# A minibinder against a Strongyloidea glutaredoxin

The target was a glutaredoxin from Strongyloidea nematodes, a member of a family of small thiol redox proteins. Its site comprised an exposed loop, a neighbouring strand and the helices around them.

Target sequence: MVKSGDVVVFMKGTQQEPMCGFSRNVKLVLDFHNVKFNDYNVLEDAELREGIKVYSEWPTIPQVYVKGEFVGGCDIMVQMHKDGEISDFFDSKGIPNKYGEKK

Starting binder, 90 residues: SSNFPPGMTPAEKILVTQKSKAETWMRVLHRAKRKLENDPNMPKFDRKIIKRQAFVAIRDVRDIKREYFPDKYEDTLKILKRYRKFLKRQ

Co-folded model of the target and the binder:
């Protein structure tokens, strides 16, 4: 699941209908930068919810993976956004985004 | 997570859960330290992400101990201060 796409988000709800504020904020950051992502709703699968915390050794949801590597949750994504780092980060991973888009 | 012993009160369940979460955050912090020590040639963005993960862990351990385990809070602050000093040198 963490390698199902370039950007994968384990969240409460879906990107169409986030069900907690932290998951919604991660979606909003990614959407602001036009970053395409695959989402997995941990509320539908208790084994996934606990398993992804064990896999990442990160105790909270949401969780963002880029190119199969764990990056962080809501706090880290929001901080990177506020610091203006999102575009450079996704550029360094070769991931299309609004301000680092190919021209 | 349905693994609480029978007869545990809701308040006791909260404390067990918060203690477990704090322990997980401490493991995040330990792992971050080891990664930074073991890979001095780590790419700049990767190093910055690991430091951000560590500072989140520091904050969350502090907040959990302050709210739920106040008798252990000052000892926890001493430990977290050492980690914060290490991270600032990275």
């Amino acid at each position: 699941m963490v390698k199902s796409g370039d950007v994968v988000v384990f969240m409460k709800g879906t990107q169409q209908e986030p069900m907690c504020g932290f998951s919604r904020n991660v979606k909003l950051v990614l959407d602001f930068h036009n970053v395409k992502f695959n989402d997995y709703n941990v509320l539908e699968d208790a084994e996934l919810r606990e398993g992804i915390k064990v896999y990442s050794e990160w105790p909270t949801i949401p969780q963002v993976y880029v190119k199969g590597e764990f990056v962080g949750g809501c706090d880290i994504m929001v901080q990177m956004h506020k610091d203006g780092e999102i575009s450079d980060f996704f550029d360094s991973k070769g991931i299309p985004n609004k301000y680092g888009e190919k021209k | 997570s349905s693994n609480f012993p029978p007869g545990m009160t809701p308040a006791e369940k909260i404390l067990v859960t918060q203690k477990s979460k704090a322990e997980t955050w401490m493991r995040v912090l330990h792992r971050a330290k080891r990664k930074l020590e073991n890979d001095p040639n780590m790419p700049k963005f990767d190093r910055k992400i690991i430091k951000r993960q560590a500072f989140v862990a520091i904050r969350d351990v502090r907040d959990i101990k302050r709210e739920y385990f106040p008798d252990k809070y000052e000892d926890t602050l001493k430990i977290l201060k050492r980690y914060r000093k290490f991270l600032k040198r990275q």

The binder met the target's W58 and P59 loop with helix 1, and reached across the strand at F70 and V71 with helix 2. All structures and effects on binding here were computed, so they are informed guesses rather than measurements.

## The surface around target W58

The first mutant combined S1H and V28W. Binder S1 had grazed target E50, and V28 had rested against target W58. Following these changes, the binder was predicted to bind far more weakly than the starting design. It could not be placed reliably on the target. A tryptophan may have been too bulky beside W58, though it was not tested alone.

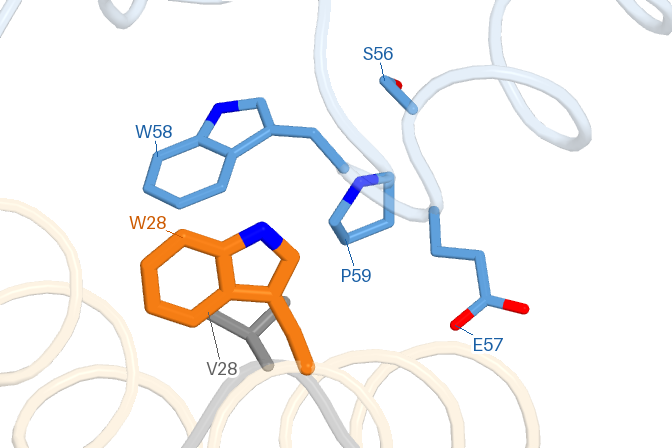
V28W near target S56, E57, W58 and P59, with the old side chain in gray, the new one in orange and target residues in blue. Dashes in these pictures mark polar contacts in a single prediction; a bond that most other predictions lack is treated as absent in the text.

V28L came next, with R52Y. Besides V28's contact with target W58, this involved binder R52, which had lain against target I76 and M80, hydrogen-bonded to Q79 and formed salt bridges with D83 and E85. The short version for this pair was likely worse binding. No dependable complex emerged. Tyrosine lacks the charge for those salt bridges, and leucine may have crowded W58.

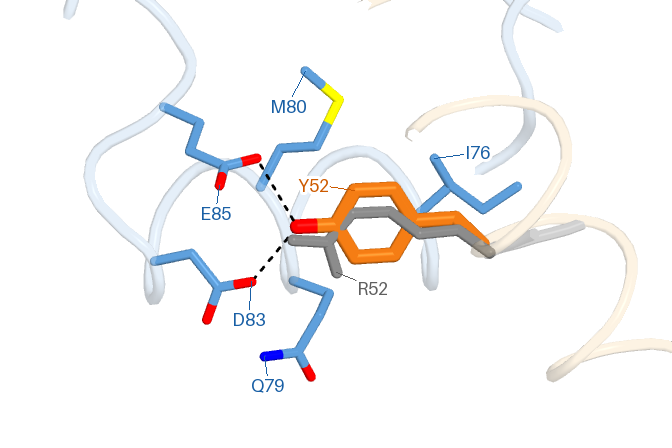
R52Y with target I76, Q79, M80, D83 and E85.

Another mutant carried V28M, D46H and V56I. Both binder valines had touched target W58, with V56 also meeting I76. Binder D46 had paired with target K93 while sitting near the like-charged E69. This variant was predicted to lose much of its affinity. Its position was uncertain, and either extra bulk around W58 or removal of the salt bridge could have contributed.

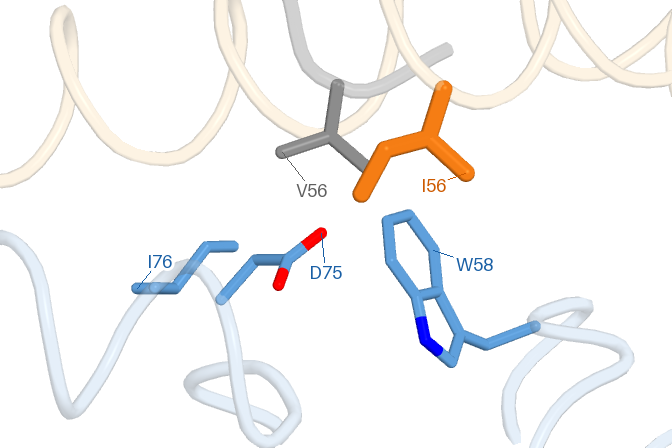
V56I with target W58, D75 and I76.

## Helix 2 along the target strand and D75

I49Y was paired with R59N. Binder I49 had nestled against target V71 and F89, and binder R59 had formed a salt bridge with target D75. The variant was expected to show far weaker binding than the best design so far. The prediction settled on no clear arrangement. The ring may not have fitted beside V71, and asparagine could not replace arginine's charge.

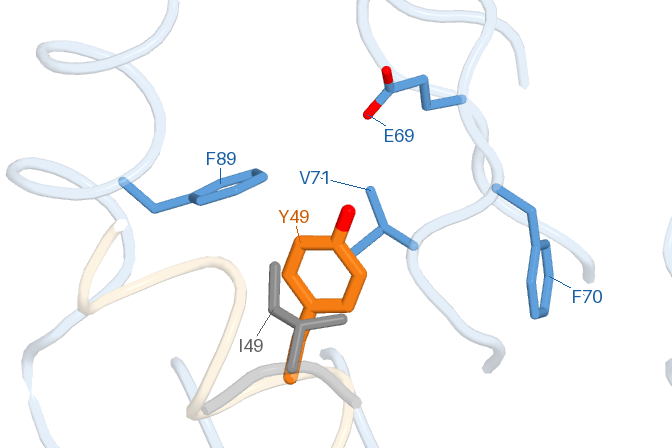
I49Y with target E69, F70, V71 and F89.

V56I returned alongside R59W, altering the binder's contact with target W58 and I76 and its salt bridge to D75. These substitutions sharply reduced predicted affinity. No binding mode could be trusted. Each change echoed an earlier loss, but crowding at binder position 56 could not be separated from the missing charge at 59.

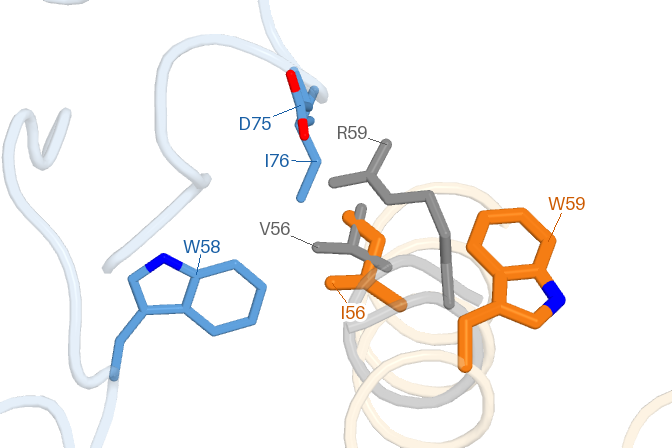
V56I and R59W with target W58, D75 and I76.

## The target loop and its surroundings

W25F, V28A and R89E were tested together. Binder W25 had leaned on target W58 and P59, V28 had touched W58, and R89 had made no lasting contact. Following these changes, predicted binding was about as strong as before. Binder F25 kept the loop contacts and added target T60, while A28 still reached W58. Binder R31 gained a hydrogen bond to the target's E57 backbone, and R52 settled against target Q79. The loop apparently tolerated smaller side chains.

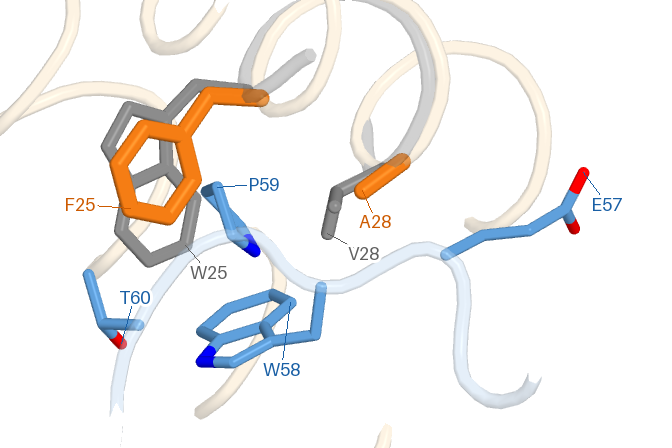
W25F and V28A with target E57, W58, P59 and T60.

T17R, K35I and D63K altered binder residues that had no persistent contact with the target. The short version was likely no change in binding. The new side chains also stayed out of the interface, which probably explained the result.

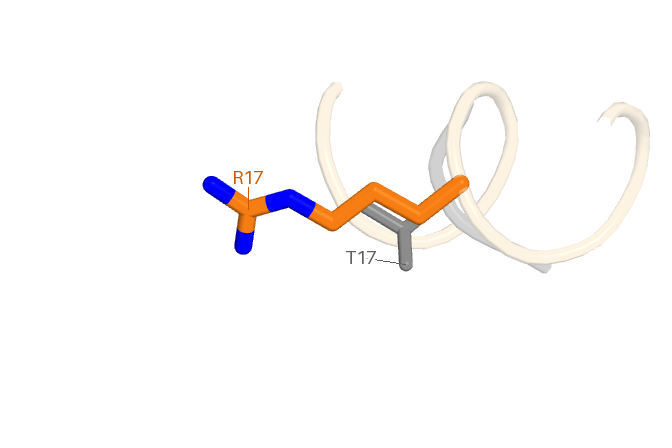
T17R, with no target residue near enough to be drawn.

R31S was combined with R52I. Binder R31 had formed a salt bridge with target E57 and a hydrogen bond to the S56 backbone. R52 had engaged target I76, Q79, M80, D83 and E85. This variant was computed to lose a great deal of affinity. Its placement was unreliable, plausibly because both acidic patches had lost their positive partners.

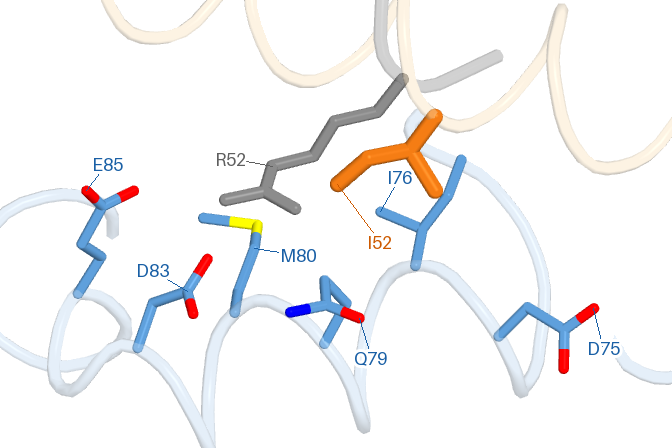
R52I with target D75, I76, Q79, M80, D83 and E85.

W25F was then paired with V28G, again changing the binder residues that had met target W58 and P59. The variant was expected to show stronger binding than the best design so far, and it took over that place. Binder F25 held both loop contacts, while G28 only brushed target E57. Binder T24 now reached target E57 and W58, although binder D60 came near the like-charged target D75. Since W25F had been neutral in the mutant with A28 and E89, glycine was the likelier contributor, perhaps by letting helix 1 approach the loop more closely.

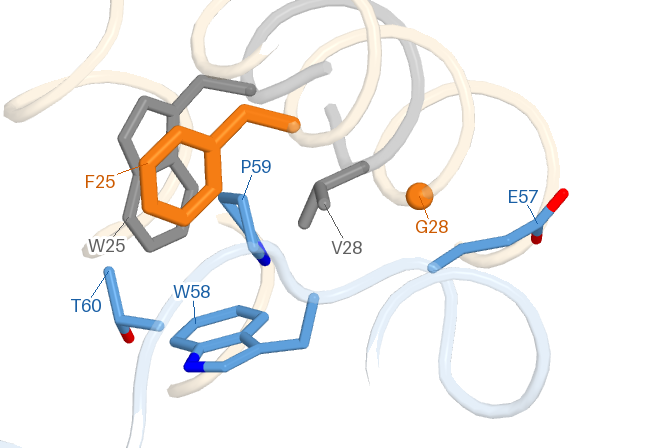
W25F and V28G with target E57, W58, P59 and T60.

## The patch at target V71 and F89

On this new background, F25W was combined with F45E and I49N. Binder F25 had touched target W58 and P59, F45 had covered target D88 and F89, and I49 had met target V71, M80 and F89. The substitutions greatly reduced predicted affinity. No convincing complex formed in the prediction. Two hydrophobic residues had become polar at once, and the glutamate may have been repelled by target D88.

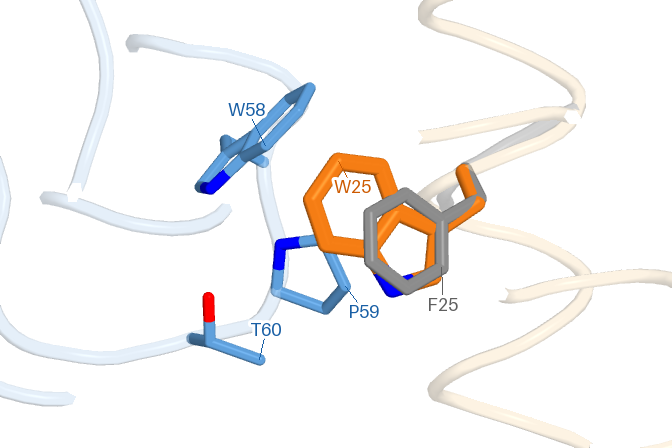
F25W, overlaid on the earlier design's pose, with target W58, P59 and T60.

F45E and I49N were also tried with binder F25 left in place, changing only the side chains over target V71, M80, D88 and F89. Following this pair, the binder was again predicted to bind far more weakly. Its position remained unresolved. The helix 2 pair was therefore enough for the loss without F25W, though neither member was isolated.

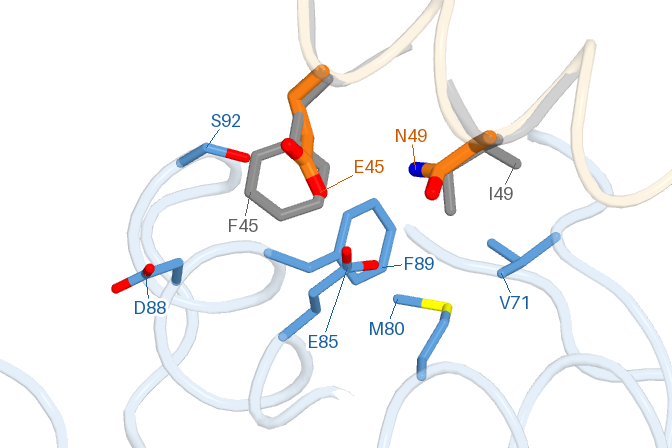
I49N and F45E, overlaid on the earlier design's pose, with target V71, M80, E85, D88, F89 and S92.

## Helix 1 beside target E57, with changes in helix 2

S2R and R27E changed binder residues that had only skimmed target E50 and E57, respectively. The short version here was likely worse binding. Binder R2 found no stable partner, E27 sat close to target E57, and binder I49 lost contact with target M80. Repulsion between the glutamates was a plausible cause.

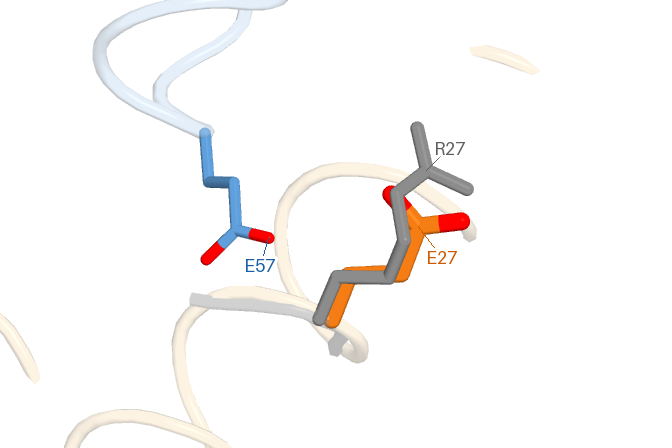
R27E with target E57.

The next mutant carried T24L, F25W and I49N. Binder T24 had touched target E57, W58 and P59, F25 had met W58 and P59, and I49 had lain against target V71, M80 and F89. The variant was predicted to gain affinity and became the best design so far.

Binder L24 spread over target K53, V54, E57 and P59, and W25 kept the loop contacts. Binder N49 touched target V71 and hydrogen-bonded to its backbone, while F45 gained contact with target S92. Binder D60 no longer sat near target D75, though R52 lost its hydrogen bond to target Q79 and binder Q53 left target I76. Leucine's larger nonpolar surface and asparagine's backbone bond may both have helped. The presence of N49 here cast suspicion on F45E in the earlier losses, although L24 could have offset a cost.

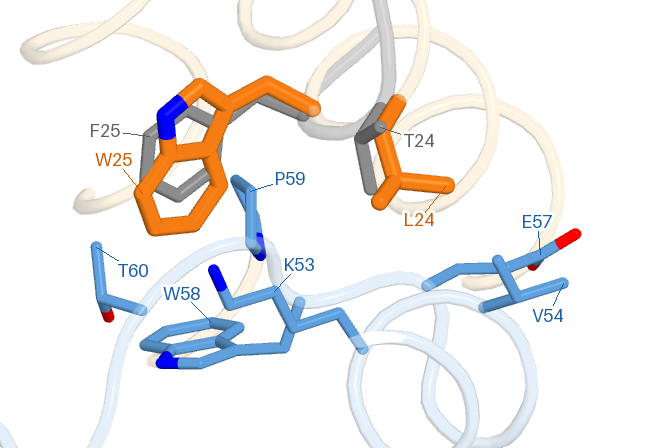
T24L and F25W with target K53, V54, E57, W58, P59 and T60.

R31K and R59Y replaced the binder arginines that had formed salt bridges with target E57 and D75. The variant was expected to show weaker binding than the best design so far. Binder K31 only grazed target Y55 and E57, and Y59 made no lasting contact. Binder Q53 regained target I76, but L24 lost target V54. The missing salt bridges probably mattered, and lysine did not reproduce arginine's pairing despite its charge.

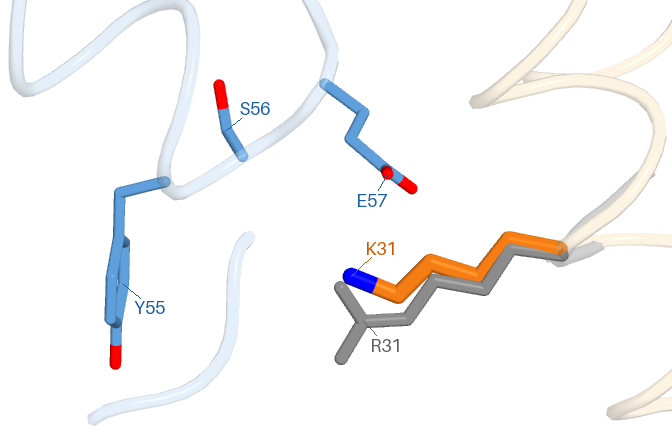
R31K with target Y55, S56 and E57.

## The edge and centre of the interface

F45V came with F55R. Binder F45 had by now been resting on target D88 and S92, while F55 had no consistent target contact. These substitutions enhanced predicted affinity, and the mutant became the best design so far. Binder V45 met target F89, R55 stayed clear of the target, and N49 kept its backbone bond to target V71 while losing its packing there. Valine may have suited the nonpolar F89 surface, but an indirect effect of R55 could not be excluded.

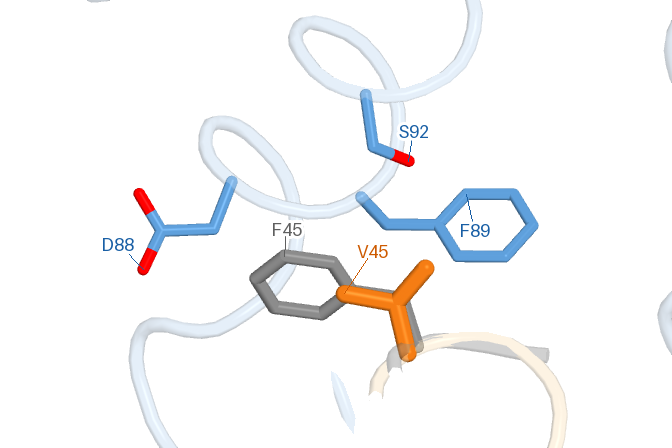
F45V with target D88, F89 and S92.

L24M, R52K and Q53S were made together. Binder L24 had covered target K53, V54, E57 and P59. R52 had touched target Q79 and M80 and paired with E85. Binder Q53 had lain against target W58 and F70 and hydrogen-bonded to the F70 and V71 backbone. Following these changes, predicted binding was far weaker. The binder could not be positioned with confidence. Serine was probably too short to reach the strand, though the other changes may have shared the blame.

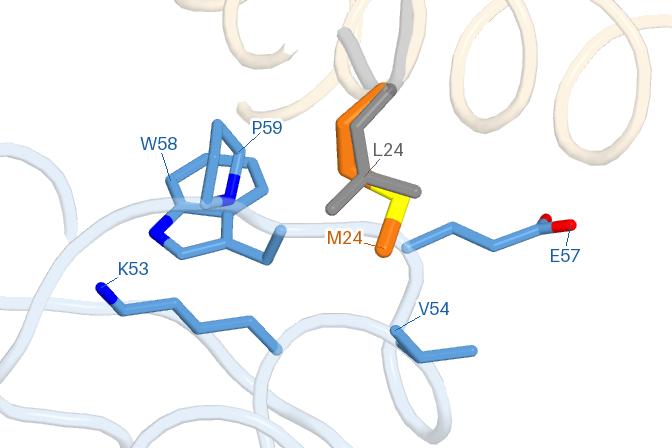
L24M, overlaid on the earlier design's pose, with target K53, V54, E57, W58 and P59.

W25F, R31Y and Q53L altered the binder's contacts with target W58 and P59, its salt bridge to E57, and its bonds to the target strand. The short version was likely much worse binding. No reliable arrangement was found. W25F had been tolerated before, so suspicion fell on tyrosine's lack of charge and the leucine side chain's inability to hydrogen-bond.

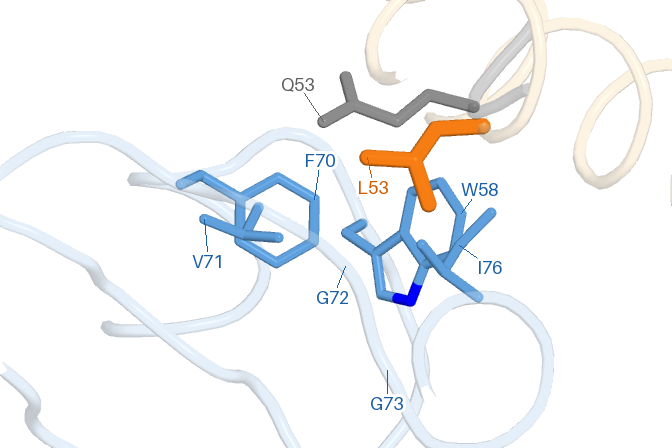
Q53L, overlaid on the earlier design's pose, with target W58, F70, V71, G72, G73 and I76.

## What the target wanted from a binder

The best design overall carried T24L, V28G, F45V, I49N and F55R, with tryptophan restored at position 25. It was predicted to bind far better than the start, through a confidently modelled interface.

Final sequence: SSNFPPGMTPAEKILVTQKSKAELWMRGLHRAKRKLENDPNMPKVDRKNIKRQARVAIRDVRDIKREYFPDKYEDTLKILKRYRKFLKRQ

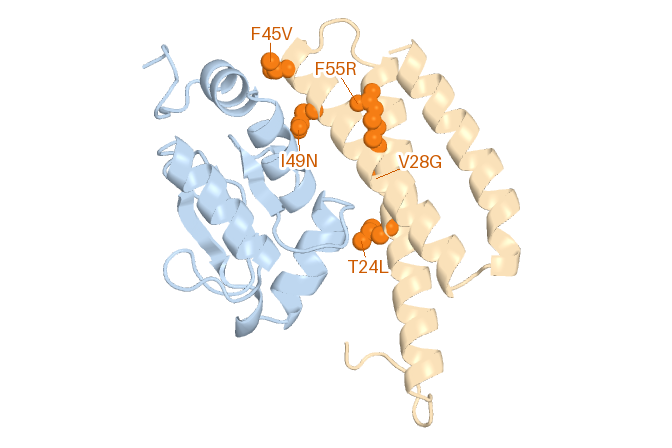
The final complex, with the target in pale blue, the binder in pale orange and side chains that differ from the start as orange spheres.

At the target's W58 and P59 loop, the predictions favored leucine at binder position 24, an aromatic ring at 25 and very little bulk at 28, with binder K21 against P59 and V56 between W58 and I76. Along the target strand, they favored amides able to hydrogen-bond to the backbone, binder N49 and Q53. A small hydrophobic residue at binder position 45 suited target F89.

Around this core, the predictions favored complementary charges. Binder R27 and R31 paired with target E57, K48 and R52 with target E85, R59 with target D75, and D46 with target K93.

Since changes came in groups, the warnings were inferences. The predictions disfavored mutants that enlarged binder positions 28 or 56, placed glutamate at 27 or 45, replaced Q53, or gave up the arginines at 31, 52 or 59.